# Reshaping a nanobody against an acyl-CoA-binding protein homolog

The target is an acyl-CoA-binding protein homolog from Neoptera, the group that includes most winged insects. The sequence used may represent just one domain.

Target sequence: MELVHHDRPAGTDSNDLSADTTDSVLSHAAMSLDQEFEQAAKDVKELASRPCDDELLELYALYKQATVGNCDIPRPGMLDFQGKAKWDHWHSKSELGLSRLDAMRQYVDKVQTLIATIGKKS

The site combines helical surface, around Asp53 to Leu57 and Phe81 to His89, with loops carrying Arg50, Pro51, Arg75 and Met78. The binder is a nanobody, whose recognition loops are CDR1, CDR2 and CDR3.

Starting nanobody: QVQLQESGGGLVQAGGSLRLSCAASGSSIKVMLAGWYRQAPGKQREFVAISYRTETMYAGSVKGRFTISRDNAKNTVYLQMNSLEPEDTAVYYCNVQSLFGEYWGQGTQVTVSA

The two are predicted to dock like this:
């Protein structure tokens, strides 16, 4: 099941820099948050093992807050457990007032933490 | 992967009480849906109660008599059954739904004598 990648946006983000700068170094330093976010979404698929449900719901919630914004759908009922759990976590991020950019940063940081603790596939 | 072990079944006279326990291992069930189902001889398995976080839902036939509860620290789900009737006689099954699947216990027999 690929909870964290169900609704992946097709986004481009350019943070163009002036021509006077050293291209190679600034290209590394100028990697946009959008680019980091897209890389994190790829990396989460390459984790050496599946994170637990708590971790997956956290990743889902941050991803939805980052790509859609505040939760804007009705809460599913008990008969749709997976939808209800996803909604609850996404809604919690919205209630905290996380901006899209804050959610993107937290998603990237969470994935980096998971890579450090679980590792990636070889 | 979640493994479920039920206990607390047995023989009880009508009007009595039993408490069923379902101990989960393998993963925490804290964010999962947990519940109880039962199957009487010759009948289909039927819903009894489910719990998700602080929310619960009960079959009409048991509402007011049965209470589902959780102890997340023990990774355990309970079914307190009061005012038992012979019609409550069945094998009771613990069920947990995760993001990746549904898990069932082996069942525990509850027999309510008149």
């Amino acid at each position: 099941m690929e909870l964290v990648h169900h609704d992946r946006p097709a986004g481009t983000d350019s943070n163009d820099l002036s021509a006077d700068t050293t291209d190679s170094v600034l290209s590394h330093a100028a990697m946009s948050l959008d680019q980091e976010f897209e890389q994190a979404a790829k990396d989460v698929k390459e984790l050496a093992s599946r994170p637990c449900d708590d971790e997956l719901l956290e990743l889902y919630a941050l991803y939805k807050q980052a790509t859609v914004g505040n939760c804007d759908i009705p809460r599913p009922g008990m008969l749709d457990f997976q939808g209800k759990a996803k909604w609850d976590h996404w809604h919690s991020k919205s209630e905290l007032g996380l901006s899209r950019l804050d959610a993107m940063r937290q998603y990237v940081d969470k994935v980096q933490t998971l890579i450090a603790t679980i590792g990636k596939k070889s | 992967q979640v493994q479920l072990q039920e206990s607390g079944g047995g023989l009880v006279q009508a009007g009595g009480s039993l408490r069923l326990s379902c101990a989960a291992s393998g993963s925490s069930i804290k964010v999962m849906l947990a519940g109880w189902y039962r199957q009487a001889p010759g009948k289909q398995r039927e819903f009894v109660a489910i719990s998700y976080r602080t929310e619960t839902m009960y079959a009409g036939s048991v509402k007011g008599r049965f209470t589902i509860s959780r102890d997340n620290a023990k990774n355990t789900v309970y079914l307190q059954m009061n005012s038992l009737e012979p019609e409550d006689t069945a094998v009771y099954y613990c069920n947990v739904q995760s993001l990746f699947g549904e898990y069932w216990g082996q069942g525990t027999q509850v027999t309510v004598s008149a």

Residues are numbered sequentially along each chain, without an antibody numbering scheme. Every structure and binding effect described here is computed rather than measured. Each trial alters the template, meaning the best design so far, and is compared with it.

## Trial 1: Position 52

The first swap puts phenylalanine in place of Tyr52 in CDR2. The tyrosine rests against the target's Met78, Phe81, Lys84 and Ala85 and hydrogen-bonds to its Asp88.

The variant ranks far worse, and the template stays. No reliable binding pose emerges. Since phenylalanine lacks only the hydroxyl, the bond to Asp88 probably helps to anchor the loop.

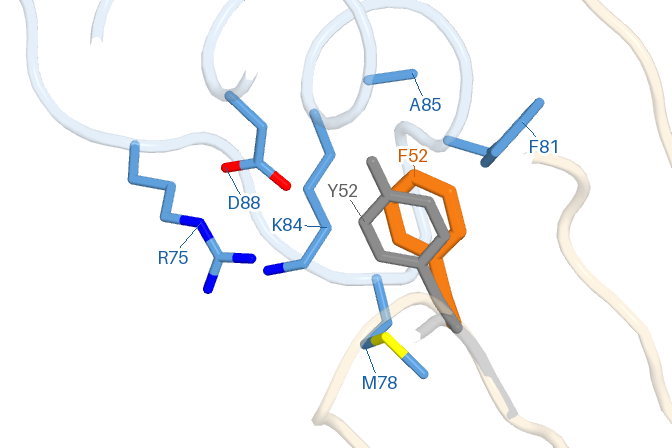
Phenylalanine (orange) in place of Tyr52 (gray), overlaid on the template's pose, with the target's Met78, Phe81 and Asp88 in blue. Each close-up shows one of several predicted models, with close polar atoms joined by dashes; a bond that most other predictions lack is treated as absent in the text.

## Trial 2: Position 100

Tyrosine goes in place of Phe100, a CDR3 residue touching the target's Met1, Arg50 and Leu56.

This design is predicted to bind more tightly and becomes the template. The ring stays against Arg50 and Leu56, leaves Met1 and adds a hydrogen bond to the target's Pro51 backbone, the likely source of the gain. Next door, the binder's Leu99 picks up the target's Leu56 but loses its contact with Leu3 and its backbone bond to Gln82.

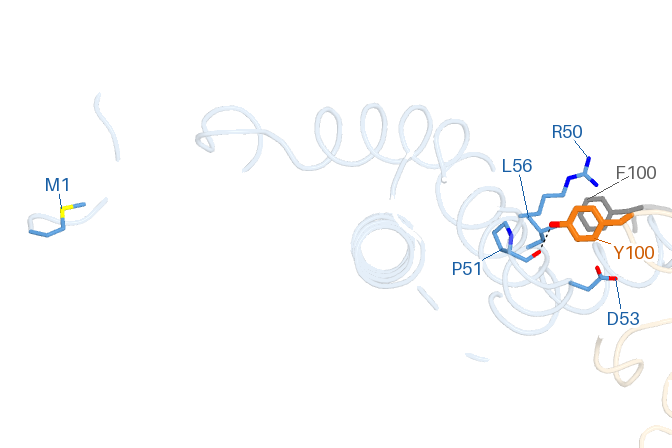
Tyrosine in place of Phe100, beside the target's Arg50, Pro51 and Leu56.

## Trial 3: Position 99

Methionine is tried in place of Leu99. The leucine lies against the target's Asp53, Leu56, Leu57 and Gln82, with a backbone hydrogen bond to Asp53.

The result ranks far better, and the swap is carried forward. Methionine keeps those contacts and reaches the target's Lys86, while the backbones of binder residues 98 and 99 both bond to Gln82. A longer, unbranched hydrophobic chain appears to let the loop settle more snugly.

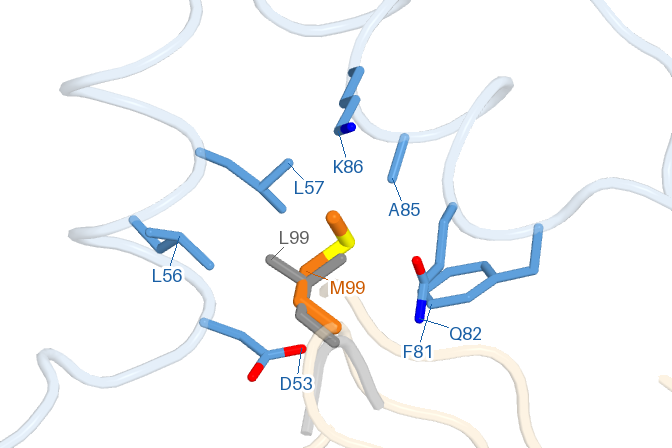
Methionine in place of Leu99, among the target's Leu56, Leu57, Gln82 and Lys86.

## Trial 4: Positions 33 and 50

Arginine goes in place of Leu33 in CDR1, and methionine in place of Ile50 in CDR2. The old residues touch the target's Phe81 and Met78, respectively.

The pair outperforms the template in silico, so both swaps are kept. Arg33 still meets Phe81 and adds a hydrogen bond to the Met78 backbone. Met50 retains contact with Met78, though the binder's Glu55 loses it. Arginine can both lie along a ring and donate to a carbonyl, a plausible advantage, but this trial cannot divide the credit.

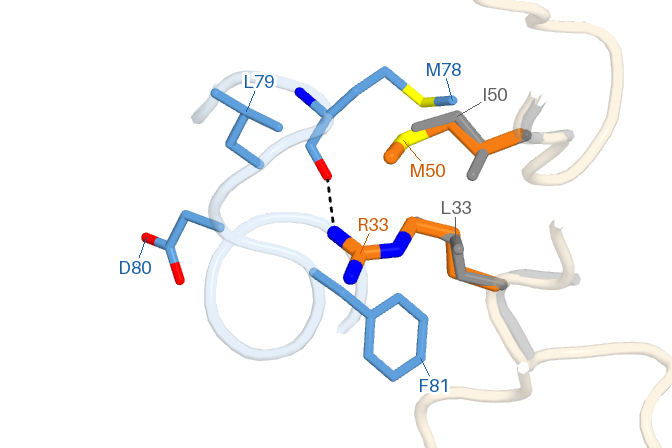
Arginine in place of Leu33 and methionine in place of Ile50, near the target's Met78 and Phe81.

## Trial 5: Position 56

The swap is arginine in place of Thr56, a CDR2 residue that only grazes the target's Met78.

Predicted binding is essentially unchanged, and the template is retained. The arginine finds no lasting partner, which suggests that this position lies outside the working interface.

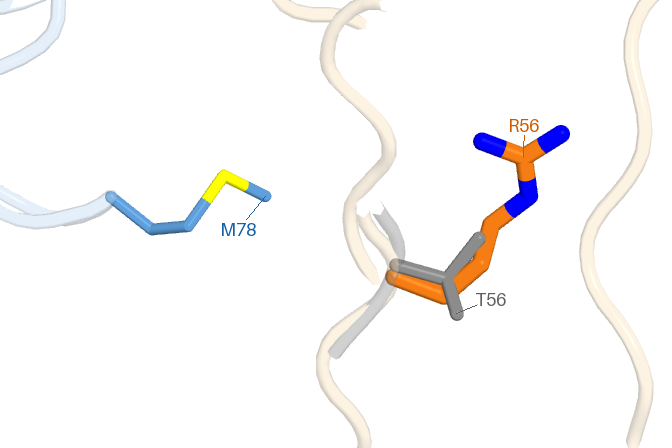
Arginine in place of Thr56, with the target's Met78.

## Trial 6: Position 99

Lysine goes in place of Met99, which nestles among the target's Asp53, Leu56, Leu57, Gln82 and Lys86.

The variant is a far poorer predicted binder and is set aside. It cannot be placed on the target with confidence. Lysine resembles methionine in shape, but its charge is probably costly beside the leucines and Lys86, even with Asp53 nearby.

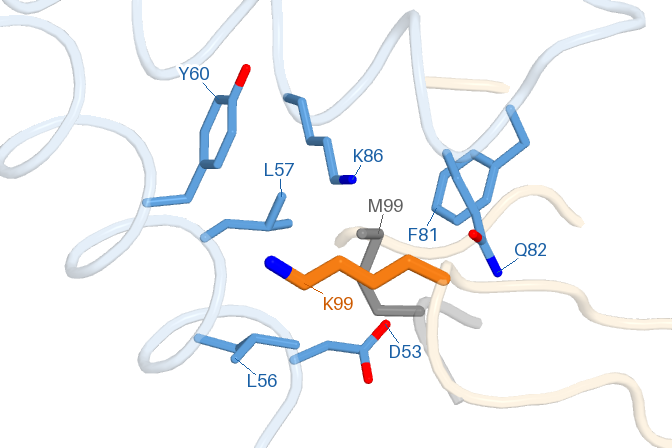
Lysine in place of Met99, overlaid on the template's pose near the target's Leu56, Leu57 and Lys86.

## Trial 7: Position 103

Glutamate is tested in place of Tyr103, a CDR3 residue that brushes the target's Arg50.

The design ranks worse, leaving the template as it is. Despite their opposite charges, the glutamate and Arg50 form no steady pair. Losing so marginal a contact does not readily explain the decline.

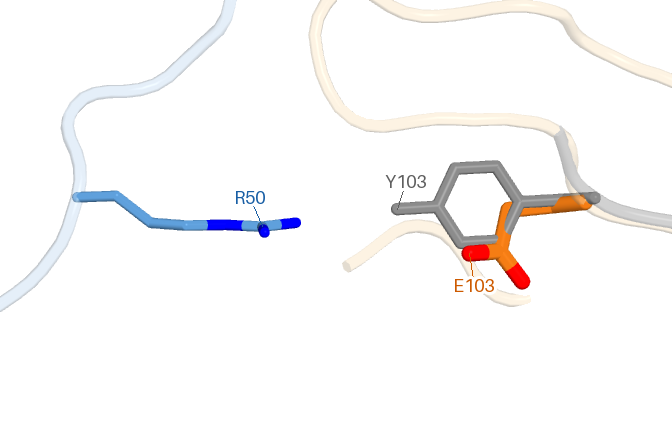
Glutamate in place of Tyr103, with the target's Arg50.

## Trial 8: Positions 52 and 103

Aspartate goes in place of Tyr52, and asparagine in place of Tyr103. The former tyrosine spans the target's surface from Met78 to Asp88, while the latter skims its Arg50.

This combination is predicted to bind more weakly and is not kept. Asp52 touches Phe81 and forms a salt bridge with Lys84, and the binder's Thr54 gains hydrogen bonds to the target's Arg75 and Lys84. Asn103 makes no stable contact.

The new bonds seem insufficient to offset the costs. Most of Tyr52's contacts vanish, as does the salt bridge from the binder's Arg53 to Asp88. The binder's Val31 and Met50 lose packing, and its Arg33 now lies near the like-charged Lys84. Either swap may contribute to the decline.

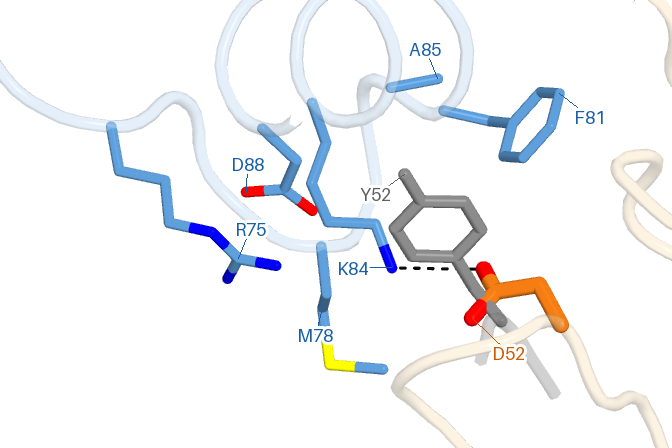
Aspartate in place of Tyr52, near the target's Phe81, Lys84 and Asp88.

## Trial 9: Position 31

Isoleucine is tried in place of Val31, which sits in CDR1 against the target's Asp53, Asp54 and Leu57.

The two designs rank about equally, so valine stays. Isoleucine keeps the aspartate contacts but not the one with Leu57. Its extra carbon apparently finds nothing useful to fill.

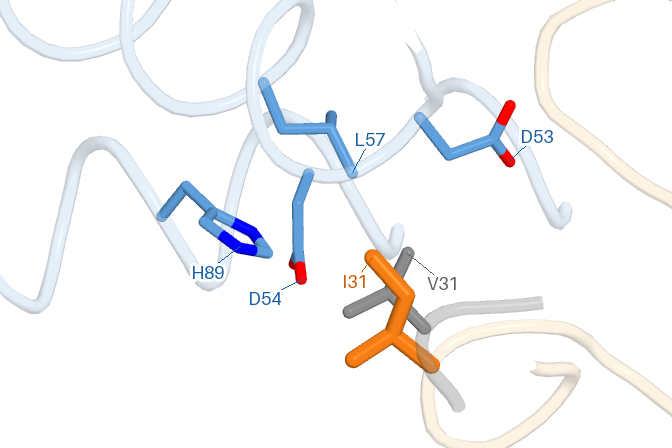
Isoleucine in place of Val31, beside the target's Asp53, Asp54 and Leu57.

## Trial 10: Position 52

Proline goes in place of Tyr52, whose ring meets the target's Met78 and Phe81 and whose hydroxyl bonds to Asp88.

The variant underperforms badly in silico and is dropped. No dependable pose is found. Proline supplies neither the aromatic surface nor the hydroxyl, and it may also distort the backbone.

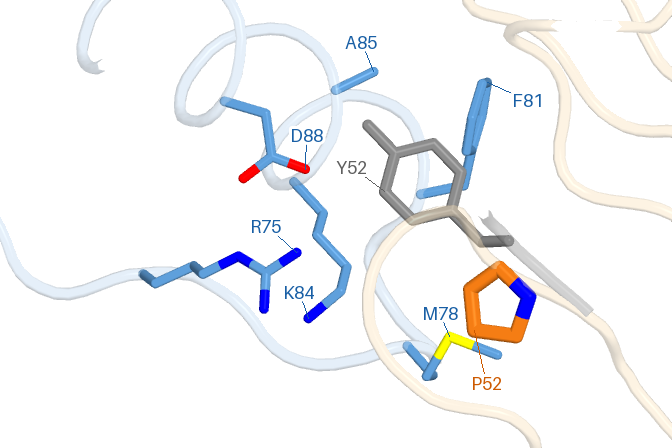
Proline in place of Tyr52, overlaid on the template's pose near the target's Met78, Phe81 and Asp88.

## Trial 11: Positions 32 and 98

This trial puts phenylalanine in place of Met32 and tyrosine in place of Ser98. In CDR1, Met32 touches the target's Asp53; in CDR3, the Ser98 backbone bonds to its Gln82.

Together the swaps rank far worse, and neither is adopted. The pose becomes uncertain. Bulky rings may crowd the loops, although either one alone could be responsible.

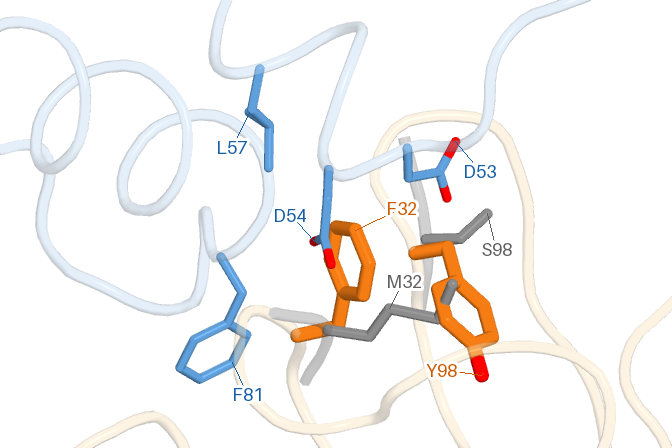
Phenylalanine in place of Met32 and tyrosine in place of Ser98, with the target's Asp53, Leu57 and Phe81.

## Trial 12: Position 33

Glutamate is tested in place of Arg33, which lies on the target's Phe81 and bonds to its Met78 backbone.

Predicted binding is much weaker, so arginine remains. The nanobody adopts a different pose, with Glu33 hydrogen-bonded to the target's Tyr60 and salt-bridged to its Lys64. A carboxylate cannot donate to a backbone carbonyl and probably suits the Phe81 surface poorly. Attractive contacts in a new pose need not signal an improvement.

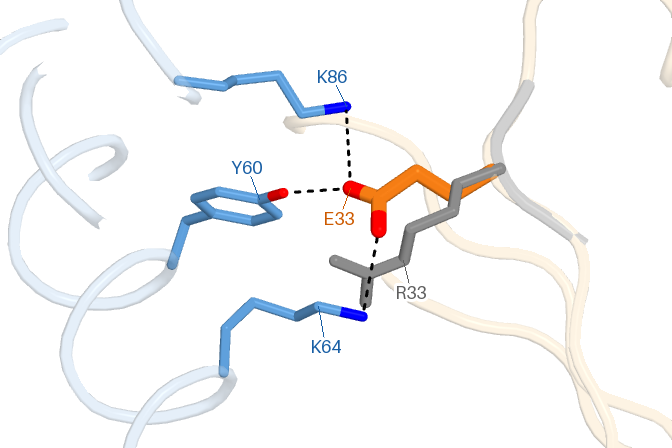
Glutamate in place of Arg33, with the template overlaid on the variant's pose, near the target's Tyr60 and Lys64.

## Trial 13: Positions 55 and 99

Tryptophan goes in place of Glu55, and histidine in place of Met99. Glu55, in CDR2, forms salt bridges with the target's Arg75 and Lys84, while Met99 occupies the patch around its Leu56 and Leu57.

The outcome is a much poorer predicted binder, and the template stands. There is no well-defined pose. Removing the acid and putting a polar ring in a greasy patch could each do harm, but their effects are not separated.

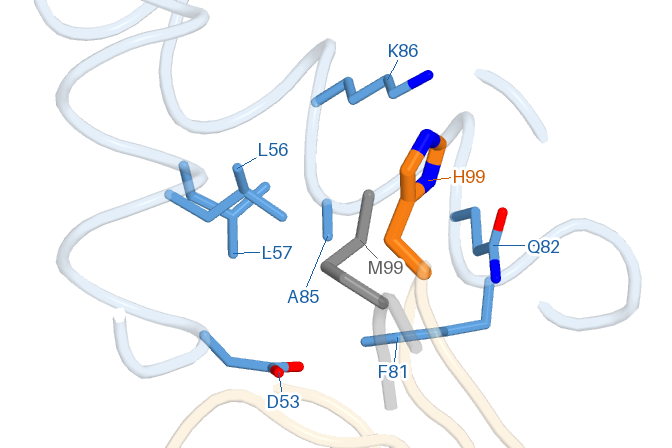
Histidine in place of Met99, overlaid on the template's pose near the target's Leu56, Leu57 and Gln82.

## Trial 14: Position 33

The swap is serine in place of Arg33, the partner of the target's Phe81 ring and Met78 backbone.

It ranks far worse and is discarded. Serine still touches Phe81 but makes no bond to Met78. The original leucine lacked that bond too, so lost bulk may account for part of this large drop.

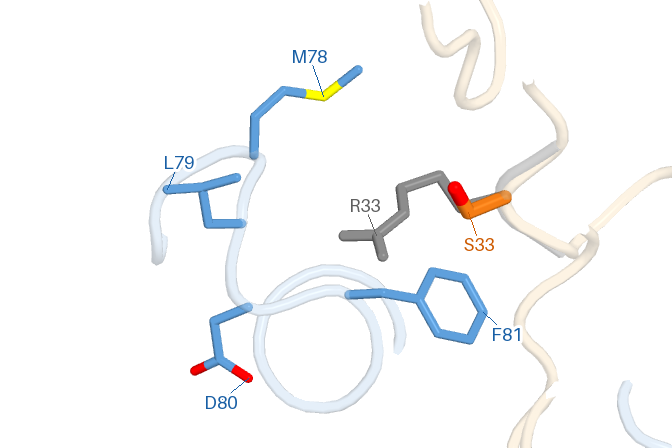
Serine in place of Arg33, near the target's Met78 and Phe81.

## Trial 15: Positions 50 and 52

Phenylalanine goes in place of Met50, and threonine in place of Tyr52. Both old residues touch the target's Met78, and the tyrosine extends to its Asp88.

In silico, the variant falls far below the template, which is retained. No convincing pose results. Threonine's hydroxyl is probably too close to the backbone to reach Asp88, and the phenylalanine may crowd Met78; neither explanation is tested alone.

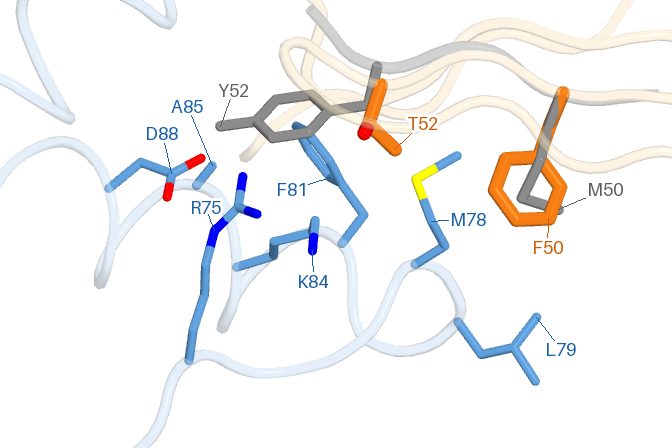
Phenylalanine in place of Met50 and threonine in place of Tyr52, overlaid on the template's pose near the target's Met78 and Asp88.

## Trial 16: Position 52

Phenylalanine in place of Tyr52 is tried again, now with the swaps from trials 2 to 4 present. The tyrosine still bonds to the target's Asp88.

Once more the design ranks far worse, lacks a trustworthy pose and is rejected. Gains elsewhere evidently do not make the hydroxyl dispensable.

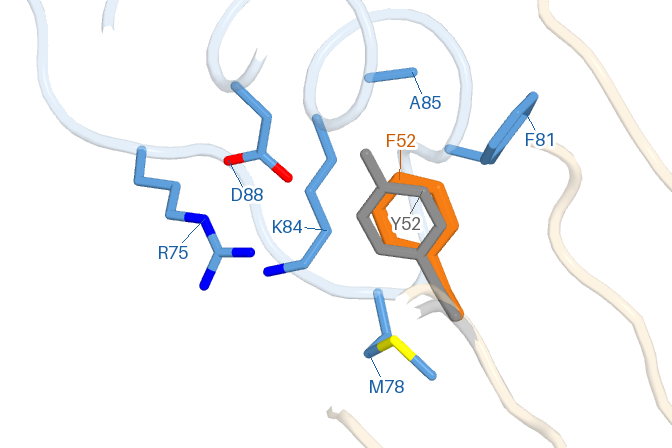
Phenylalanine in place of Tyr52, overlaid on the template's pose near the target's Phe81, Lys84 and Asp88.

## Trial 17: Positions 56 and 100

Serine goes in place of Thr56, and glutamine in place of Tyr100. Thr56 scarcely reaches the target's Met78, whereas Tyr100 lies against its Arg50 and Leu56 and bonds to its Pro51 backbone.

The pair is predicted to bind more weakly and is not carried forward. Ser56 has no steady contact, Gln100 touches only Arg50, and the binder's Met99 loses Leu56. Since position 56 tolerated arginine, losing the tyrosine is the likelier cause.

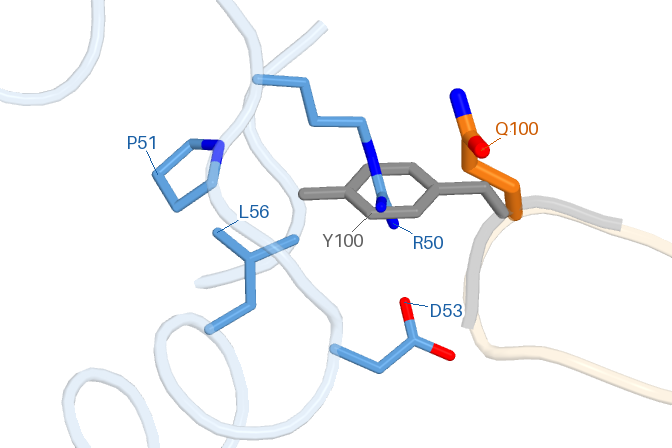
Glutamine in place of Tyr100, beside the target's Arg50, Pro51 and Leu56.

## Trial 18: Position 52

Arginine is tested in place of Tyr52, which lies along the target's Phe81, Lys84 and Ala85 and bonds to its Asp88.

The variant ranks far worse, and tyrosine stays. Its pose is unresolved. Arginine could in principle pair with Asp88, but it lacks the ring and may be repelled by the target's Arg75 and Lys84.

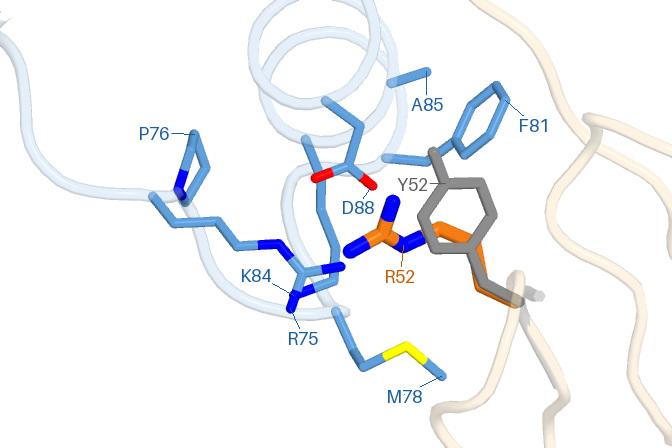
Arginine in place of Tyr52, overlaid on the template's pose near the target's Arg75, Lys84 and Asp88.

## The final design

The best design is the template from trial 4, carrying Arg33, Met50, Met99 and Tyr100. It ranks far better than the starting nanobody, and its interface is predicted with confidence.

Final nanobody: QVQLQESGGGLVQAGGSLRLSCAASGSSIKVMRAGWYRQAPGKQREFVAMSYRTETMYAGSVKGRFTISRDNAKNTVYLQMNSLEPEDTAVYYCNVQSMYGEYWGQGTQVTVSA

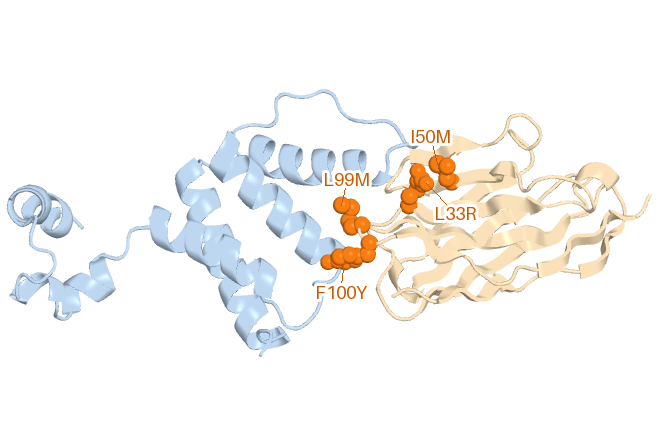
The final complex, with the target pale blue, the binder pale orange and the side chains that differ from the start as orange spheres.

## What the target wants

Around the target's Met78, Phe81 and Asp88, the predictions favor tyrosine at binder position 52, for both its ring and its hydroxyl. They also favor arginine at 33, long enough to cover Phe81 and bond to the Met78 backbone. Methionine at 50 fits, though its own benefit is unproven. The binder's Arg53 and Glu55 complement the target's Asp88 and its Arg75 and Lys84, respectively, but neither is tested alone.

Around the target's Leu56 and Leu57, the predictions favor a flexible hydrophobic methionine at 99, supported by backbone bonds to Asp53 and Gln82. At 100 they favor tyrosine, which packs while bonding to the Pro51 backbone.

Binder positions 31 and 56 tolerate the swaps tried without gaining from them. The predictions argue against replacing Tyr52, shortening or acidifying residue 33, putting lysine at 99 or glutamate at 103, and adding rings at 32 and 98 together.